Client: An arginine on a strand of my target, a nuclear transport factor 2 family protein from Azospirillum, meets the end of my 94-residue minibinder. What surrounds it?

The target is: MWEQEQLALQCCERMSRRFYWLLDRHETDQILGMVHEACTWMRAGAPHTGHEAMRRIMDGRPRDVLGRHLVCNAVAGMTGPDEIEVTFDLLYQAAPKPAEPGGPALPQPARLLSGLDRYRREGGAWTLVFKEVPPLF

The starting binder is: GVEGSIKVEVKDGKATVELSVEAPSQNISYSSEKKVSSEKEAFDALWASYNKIVKILRKLQNSKDKDSEETKEIIEVVKKNITAVQLKMSDYLI

Predicted complex (target, then binder):
């Protein structure tokens, strides 16, 4: 029982990190493979619910920007028998690709955000059902 | 002296970028307002403004007066605008 809970917590922490590793690499189908059909992703204060809404966001992301999401200080906890929440810090840094080879890249200031992912177990599998990442400051 | 103002916002379905610099030797202005109905449209509008304001910065940095105190002050206002646009664009990258 304790071992099963620890494995589930570690699995969900890994999923929260993997989400952003995949997002930076435009791996939309792999992301949706770990996302519940009714998942809500909060973005800029607005909800986006379901695979089609999330796909539109992910597929709409520009390819001419170089960026990385760094998931830090992730902590997973059981919030119910079939529910896990992962809280984390998110550091995001990006720069537009230069218009010409060798031109200057002007990196944006790094963003620091406070993340919350909620996972639910159904049929023996944990899937993401809610994500929000408001700015910390 | 140099008087500068900037504005960057995405609100009520509209992306707005404004830059105004008034200085003894020159005035610089840039203004853009575009209707936007998606994260992609908002990012694209901001991206277009970013590129144009970067061109303004490059011209200032390559000018014969680049080392004057006035031009340095103008450059700092233009850099602040670029940073503000970059921060707003990041709302759609996260």
């Amino acid at each position: 029982m304790w071992e099963q809970e620890q494995l589930a917590l570690q699995c969900c922490e890994r999923m929260s990190r993997r989400f952003y590793w995949l997002l930076d690499r435009h791996e939309t189908d792999q992301i949706l493979g770990m996302v519940h059909e009714a998942c809500t992703w909060m973005r800029a204060g607005a909800p986006h619910t379901g695979h089609e809404a999330m796909r539109r966001i992910m597929d709409g992301r520009p390819r001419d920007v170089l960026g990385r999401h760094l998931v830090c200080n992730a902590v997973a906890g059981m919030t119910g028998p079939d529910e896990i929440e992962v809280t984390f810090d998110l550091l995001y840094q990006a720069a537009p690709k230069p218009a010409e080879p060798g031109g200057p890249a002007l990196p944006q200031p790094a963003r620091l955000l406070s993340g919350l992912d909620r996972y639910r177990r159904e049929g023996g599998a944990w899937t993401l059902v809610f994500k929000e990442v408001p700015p910390l400051f | 002296g140099v008087e500068g103002s900037i504005k960057v916002e995405v609100k009520d379905g509209k992306a707005t970028v404004e830059l105004s610099v008034e200085a003894p030797s020159q005035n610089i202005s840039y203004s853009s307002e575009k209707k936007v109905s998606s994260e992609k449209e908002a990012f694209d509008a901001l991206w277009a403004s970013y590129n144009k304001i970067v061109k303004i910065l490059r011209k200032l940095q390559n000018s014969k007066d680049k080392d004057s105190e006035e031009t340095k002050e103008i450059i700092e206002v233009v850099k602040k605008n670029i940073t503000a646009v970059q921060l707003k664009m990041s709302d759609y990258l996260i």

Consultant: That is target R111. Every structure and binding effect here is a computational judgment of a predicted interface, with nothing measured. In binder helix 2, D91 forms a salt bridge with R111, while S90 and the L87 backbone hydrogen-bond to it. The binder's terminal I94 rests against target Y92, R111 and L113. In binder helix 1, E39 pairs with target R43, and F43 and W47 lie against target P62 and P96, respectively.

Client: What does E39K/S90M/I94G do to the binder?

Consultant: It is predicted to bind far worse, with no reliable placement. Lysine brings a like charge toward target R43, methionine lacks the hydroxyl that bonds to target R111, and glycine removes the terminal side chain. Any of these could contribute.

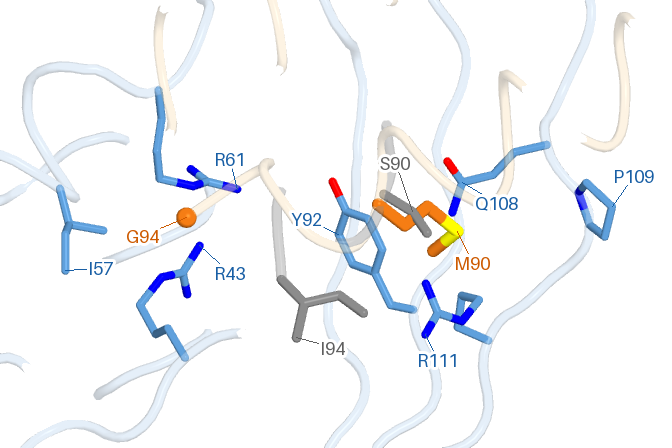
I94G and S90M are overlaid on the earlier pose near target R43, Y92 and R111, with old side chains gray, new ones orange and target residues blue. Dashes in these pictures mark polar contacts in a single prediction; some don't hold up in repeat predictions, and the text doesn't count them.

Client: And E39D/L93V/I94T?

Consultant: The modelled interaction gets much weaker, and the pose becomes uncertain. Every side chain shrinks, plausibly leaving binder 39 short of target R43, 93 short of target P62, and 94 with less nonpolar surface for target L113.

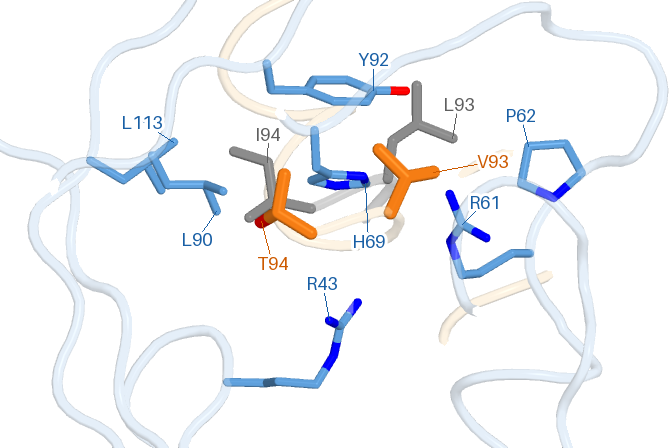
I94T and L93V appear with target P62, H69, Y92 and L113.

Client: How does Y50K/S90E/I94F fare?

Consultant: This variant is a far poorer predicted binder, so the start remains the incumbent. Binder Y50 originally only grazes target L106. Glutamate might seem suited to target R111, and phenylalanine might crowd the space by target Y92, but without a trustworthy pose neither idea can be checked.

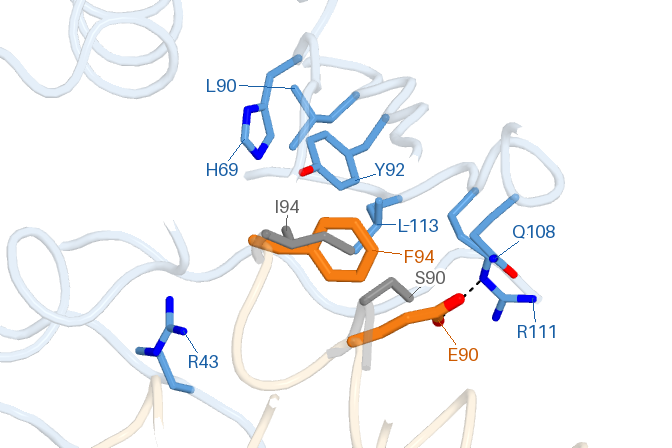
I94F and S90E are shown beside target Y92, Q108, R111 and L113.

Client: What about Y30N/W47R/Q86L?

Consultant: The modelled interaction gets stronger, making this the incumbent. In helix 1, binder 47 exchanges packing against target P96 for a salt bridge with target D64. In helix 2, L86 gives up glutamine's hydrogen bond to the target L106 backbone and lies against target Q108 and P109. Either charge pairing or nonpolar contact may help. Binder 30, on a strand, has no lasting target contact either way.

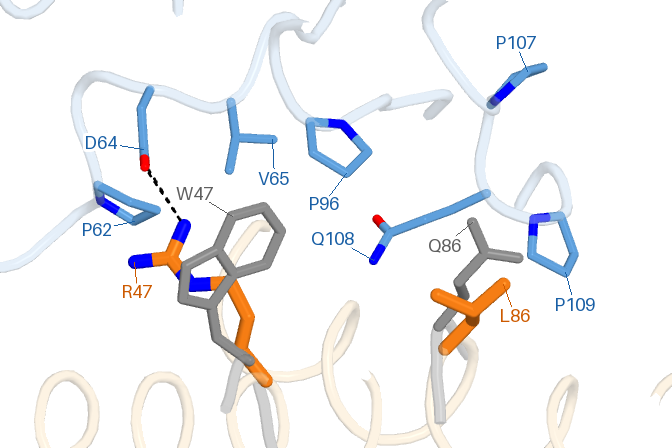
Q86L and W47R are drawn with target D64, P96, Q108 and P109.

Client: With those carried forward, what does E39D/I94V do?

Consultant: It is predicted to bind much worse and has no dependable pose. Each mutation removes just one carbon. That suggests a need for exact reach, whether from binder E39 to target R43 and I57, from binder I94 to target Y92, R111 and L113, or both.

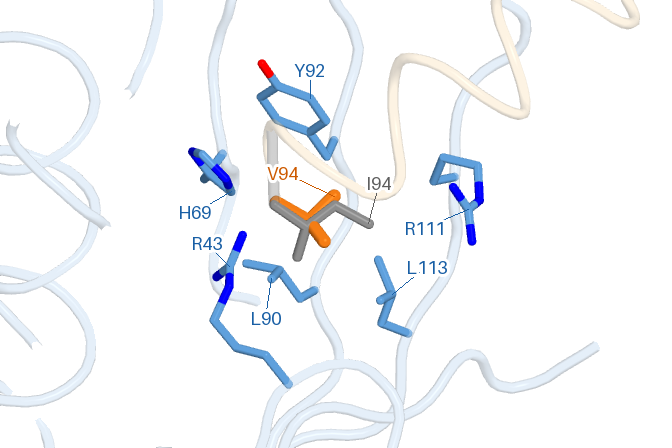
I94V sits among target H69, Y92, R111 and L113.

Client: And E39D/F43V/L87E?

Consultant: Predicted binding is far worse. Binder D39 loses target R43 and I57, while V43 keeps target P62 but loses V65. Binder E87 retains its backbone bond to target R111, yet forms no salt bridge and shifts its packing to target P109. New helix 1 contacts with target P96 and L106 apparently cannot compensate.

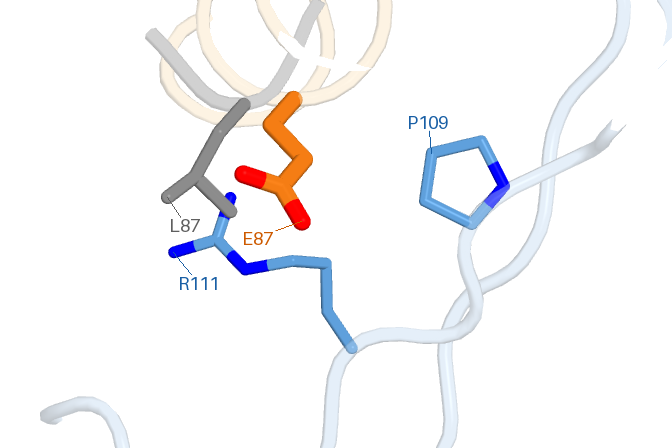
L87E is shown with target P109 and R111.

Client: What happens with T83N/S90T/L93M, all in helix 2?

Consultant: The modelled interaction gets weaker. Binder M93 loses leucine's contact with target P62, a possible cause. Binder T90 keeps the hydrogen bond to target R111 and adds contact with P109, while binder N83 stays peripheral. A salt bridge also appears between binder R58 and target E100, but the incumbent stands.

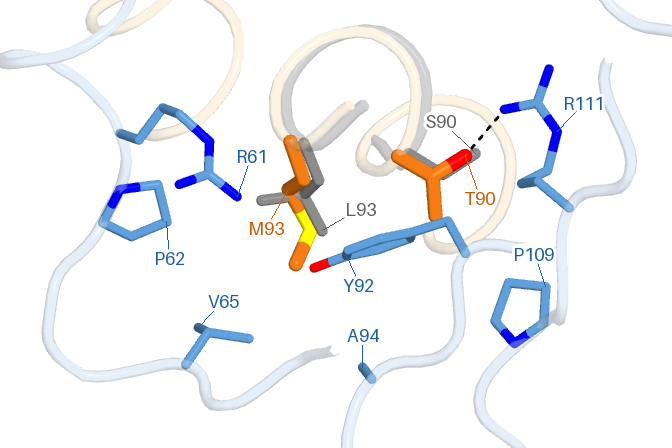
L93M and S90T appear near target P62, V65, P109 and R111.

Client: How about K40R/L87F?

Consultant: That makes a poorer predicted binder. Binder R40 goes from touching target G60 to bonding with its backbone and touching P62. Binder F87 keeps target R111 and adds P109. Although binder E39 slips off target I57, the contacts mostly grow and do not readily explain the decline.

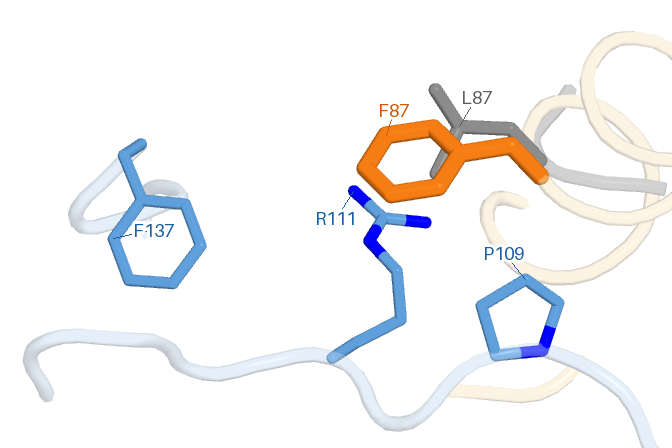
L87F is drawn beside target P109, R111 and F137.

Client: What comes of F43M/L93F/I94E?

Consultant: The modelled interaction weakens sharply, leaving no credible pose. Glutamate puts a charge where isoleucine meets target Y92 and L113, which may be costly even with R111 nearby. The other mutations reshape both side chains that cover target P62 and V65.

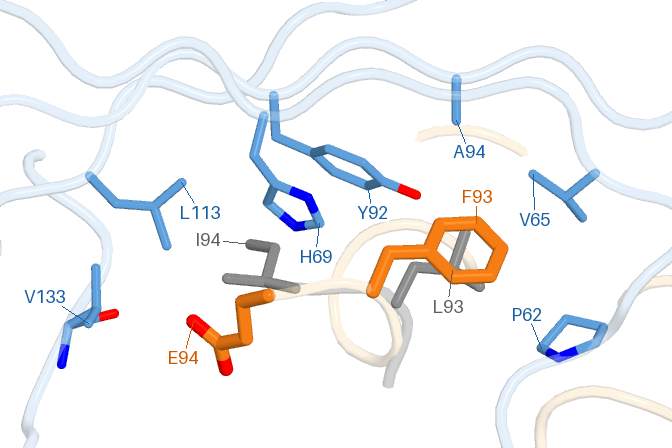
L93F and I94E are shown with target P62, V65, Y92 and L113.

Client: And L86F/D91E/Y92R?

Consultant: This variant is predicted to bind far worse, and its placement is unresolved. Phenylalanine adds bulk by target Q108 and P109, and glutamate lengthens the salt-bridge partner of target R111. The binder's own Y92 only brushes target R43 and R61, but an arginine there could repel them.

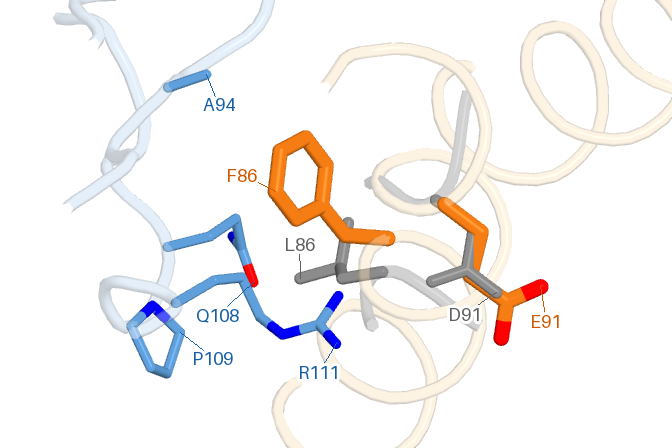
L86F and D91E appear alongside target Q108, P109 and R111.

Client: What does K40E/F43M/M89A give?

Consultant: A much poorer predicted binder, with no settled pose. It reverses a charge beside target G60 and removes the ring lying on target P62 and V65. Binder M89 has no stable target contact, so any effect of alanine may act through the binder's fold.

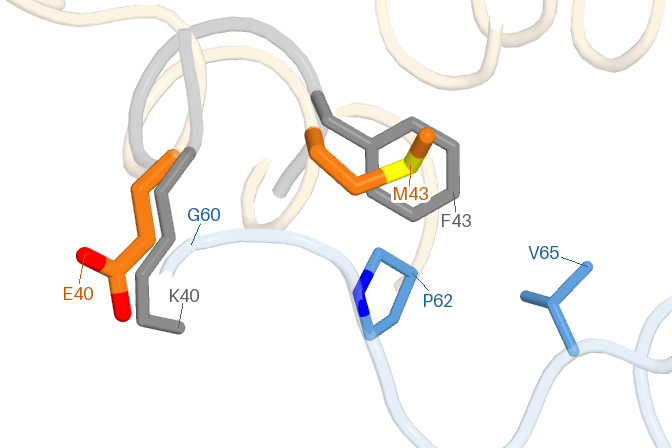
F43M and K40E are drawn near target G60, P62 and V65.

Client: How does F43Y/K80Q/T83D compare?

Consultant: It is predicted to bind better and becomes the incumbent. Binder Y43 keeps a ring on target P62, though it loses V65. Binder 80 still lacks a steady contact, and 83 still only skims target P109. Elsewhere, binder R47 and Y50 settle against target P96, and R47 bonds to the target K97 backbone, so the benefit may come from how helix 1 sits.

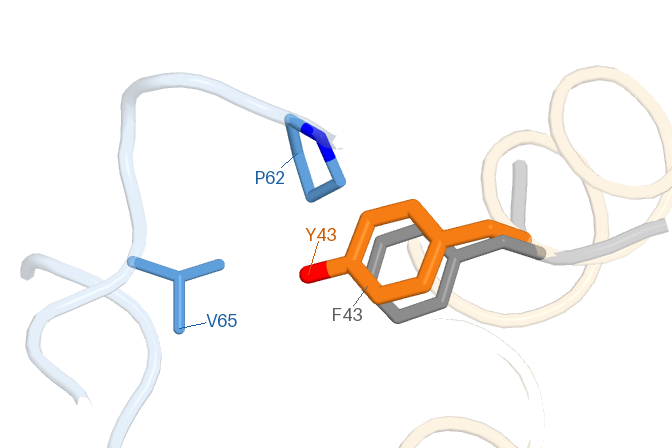
F43Y is shown beside target P62 and V65.

Client: Building on that, what about L19M/V85L?

Consultant: The modelled interaction gets stronger, and both mutations join the incumbent. Neither binder position, 19 in strand 2 or 85 in helix 2, consistently touches the target before or after. Contacts do not explain the gain, though altered internal packing is conceivable.

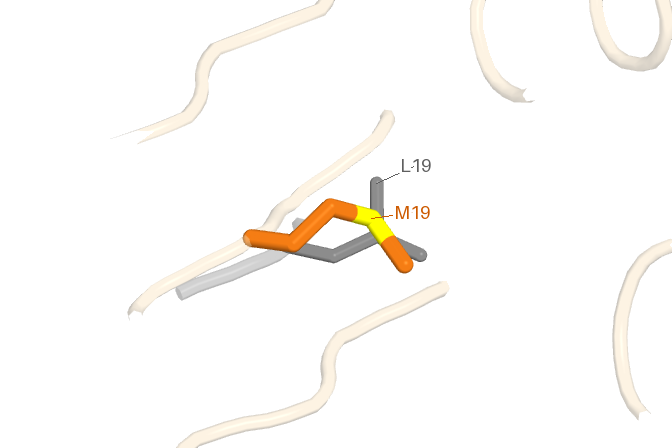
L19M is shown with no target residue close enough to draw.

Client: And R47I/R58I/L87D?

Consultant: It is predicted to bind far worse. Binder I47 still touches target P96 but loses the salt bridge to D64 and the hydrogen bonds to the D64 and K97 backbones, a likely cost. Binder 58 remains at the edge of target P104. Binder D87 trades packing on target R111 for a salt bridge, which fails to rescue the variant.

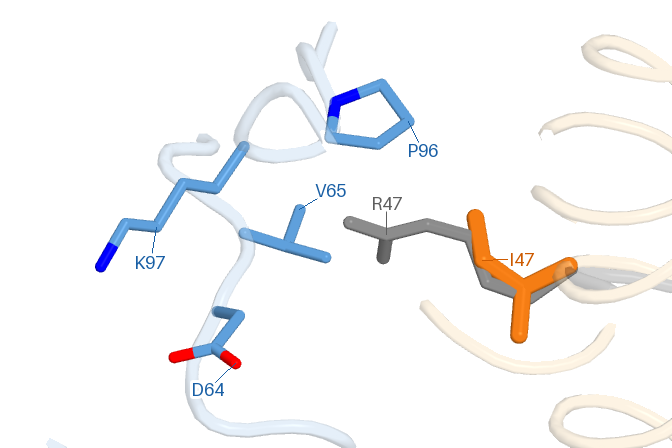
R47I appears with target D64, V65, P96 and K97.

Client: What is the effect of S38E/S90Y/D91Y?

Consultant: The modelled interaction gets much weaker. Binder Y90 spreads over target Y92 to A94 and P109 to R111, adding bonds to the backbone, but serine's hydrogen bond to R111 disappears. Binder Y91 touches target A44 instead of pairing with R111. Binder 38, in a loop, stays uninvolved, while E39 loses its salt bridge to target R43. Broader contact seems a poor substitute for these polar pairings.

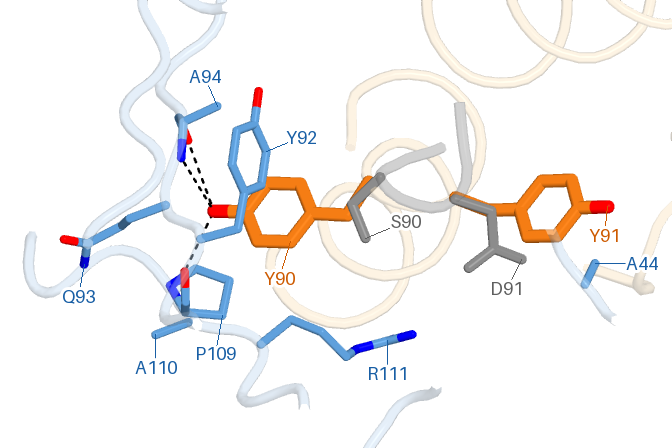
S90Y and D91Y are drawn with target A44, A94, P109 and R111.

Client: How about R47Y/L86K/I94F?

Consultant: It is a far poorer predicted binder and cannot be placed with confidence. Tyrosine cannot form a salt bridge with target D64, lysine brings charge to leucine's spot against target P96 and Q108, and phenylalanine may fit badly by target Y92 and L113.

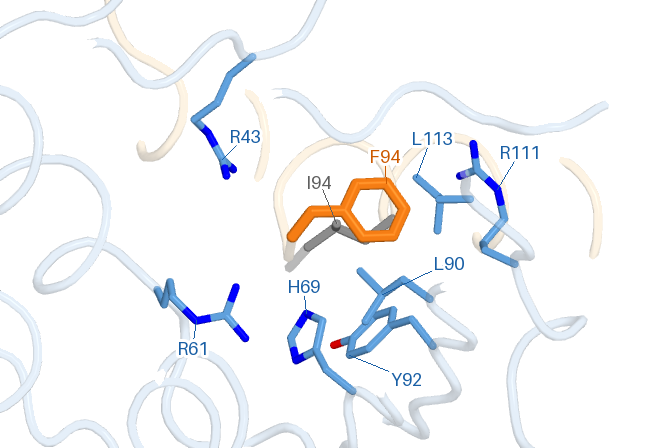
I94F is shown among target H69, Y92, R111 and L113.

Client: Which design comes out best overall?

Consultant: The incumbent carrying L19M/Y30N/F43Y/W47R/K80Q/T83D/V85L/Q86L, which is predicted to bind far better than the start and has a confidently modelled interface.

Its sequence is: GVEGSIKVEVKDGKATVEMSVEAPSQNISNSSEKKVSSEKEAYDALRASYNKIVKILRKLQNSKDKDSEETKEIIEVVKQNIDALLLKMSDYLI

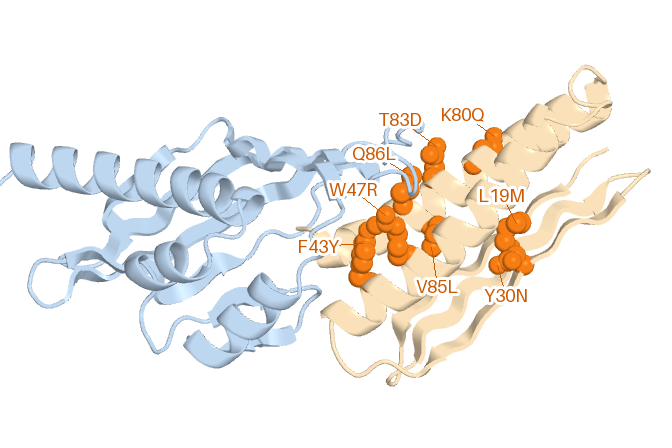
The whole final complex shows the target in pale blue and the binder in pale orange, with side chains that differ from the start as orange spheres.

Client: So what does this target want from a binder?

Consultant: Mutations always come in groups here, so individual preferences are inferences. In binder helix 1, the predictions favor glutamate at 39 reaching target R43, an aromatic ring at 43 on target P62, and arginine at 47 pairing with target D64. Binder Y50 and V54 cover target L106.

In helix 2, they favor leucine at 86 against target P96 and Q108, then leucine at 87, a small hydroxyl at 90 and aspartate at 91 around target R111. At the binder's tip, they favor leucine at 93 against target P62, V65 and Y92, and isoleucine at 94 against target Y92, R111 and L113. Every variant replacing that isoleucine loses its reliable pose.

The predictions argue against shortening or reversing the acid at binder 39, putting acids at 87, removing the ring at 43 or the charge at 47, and trading the polar partners of target R111 for bulky rings.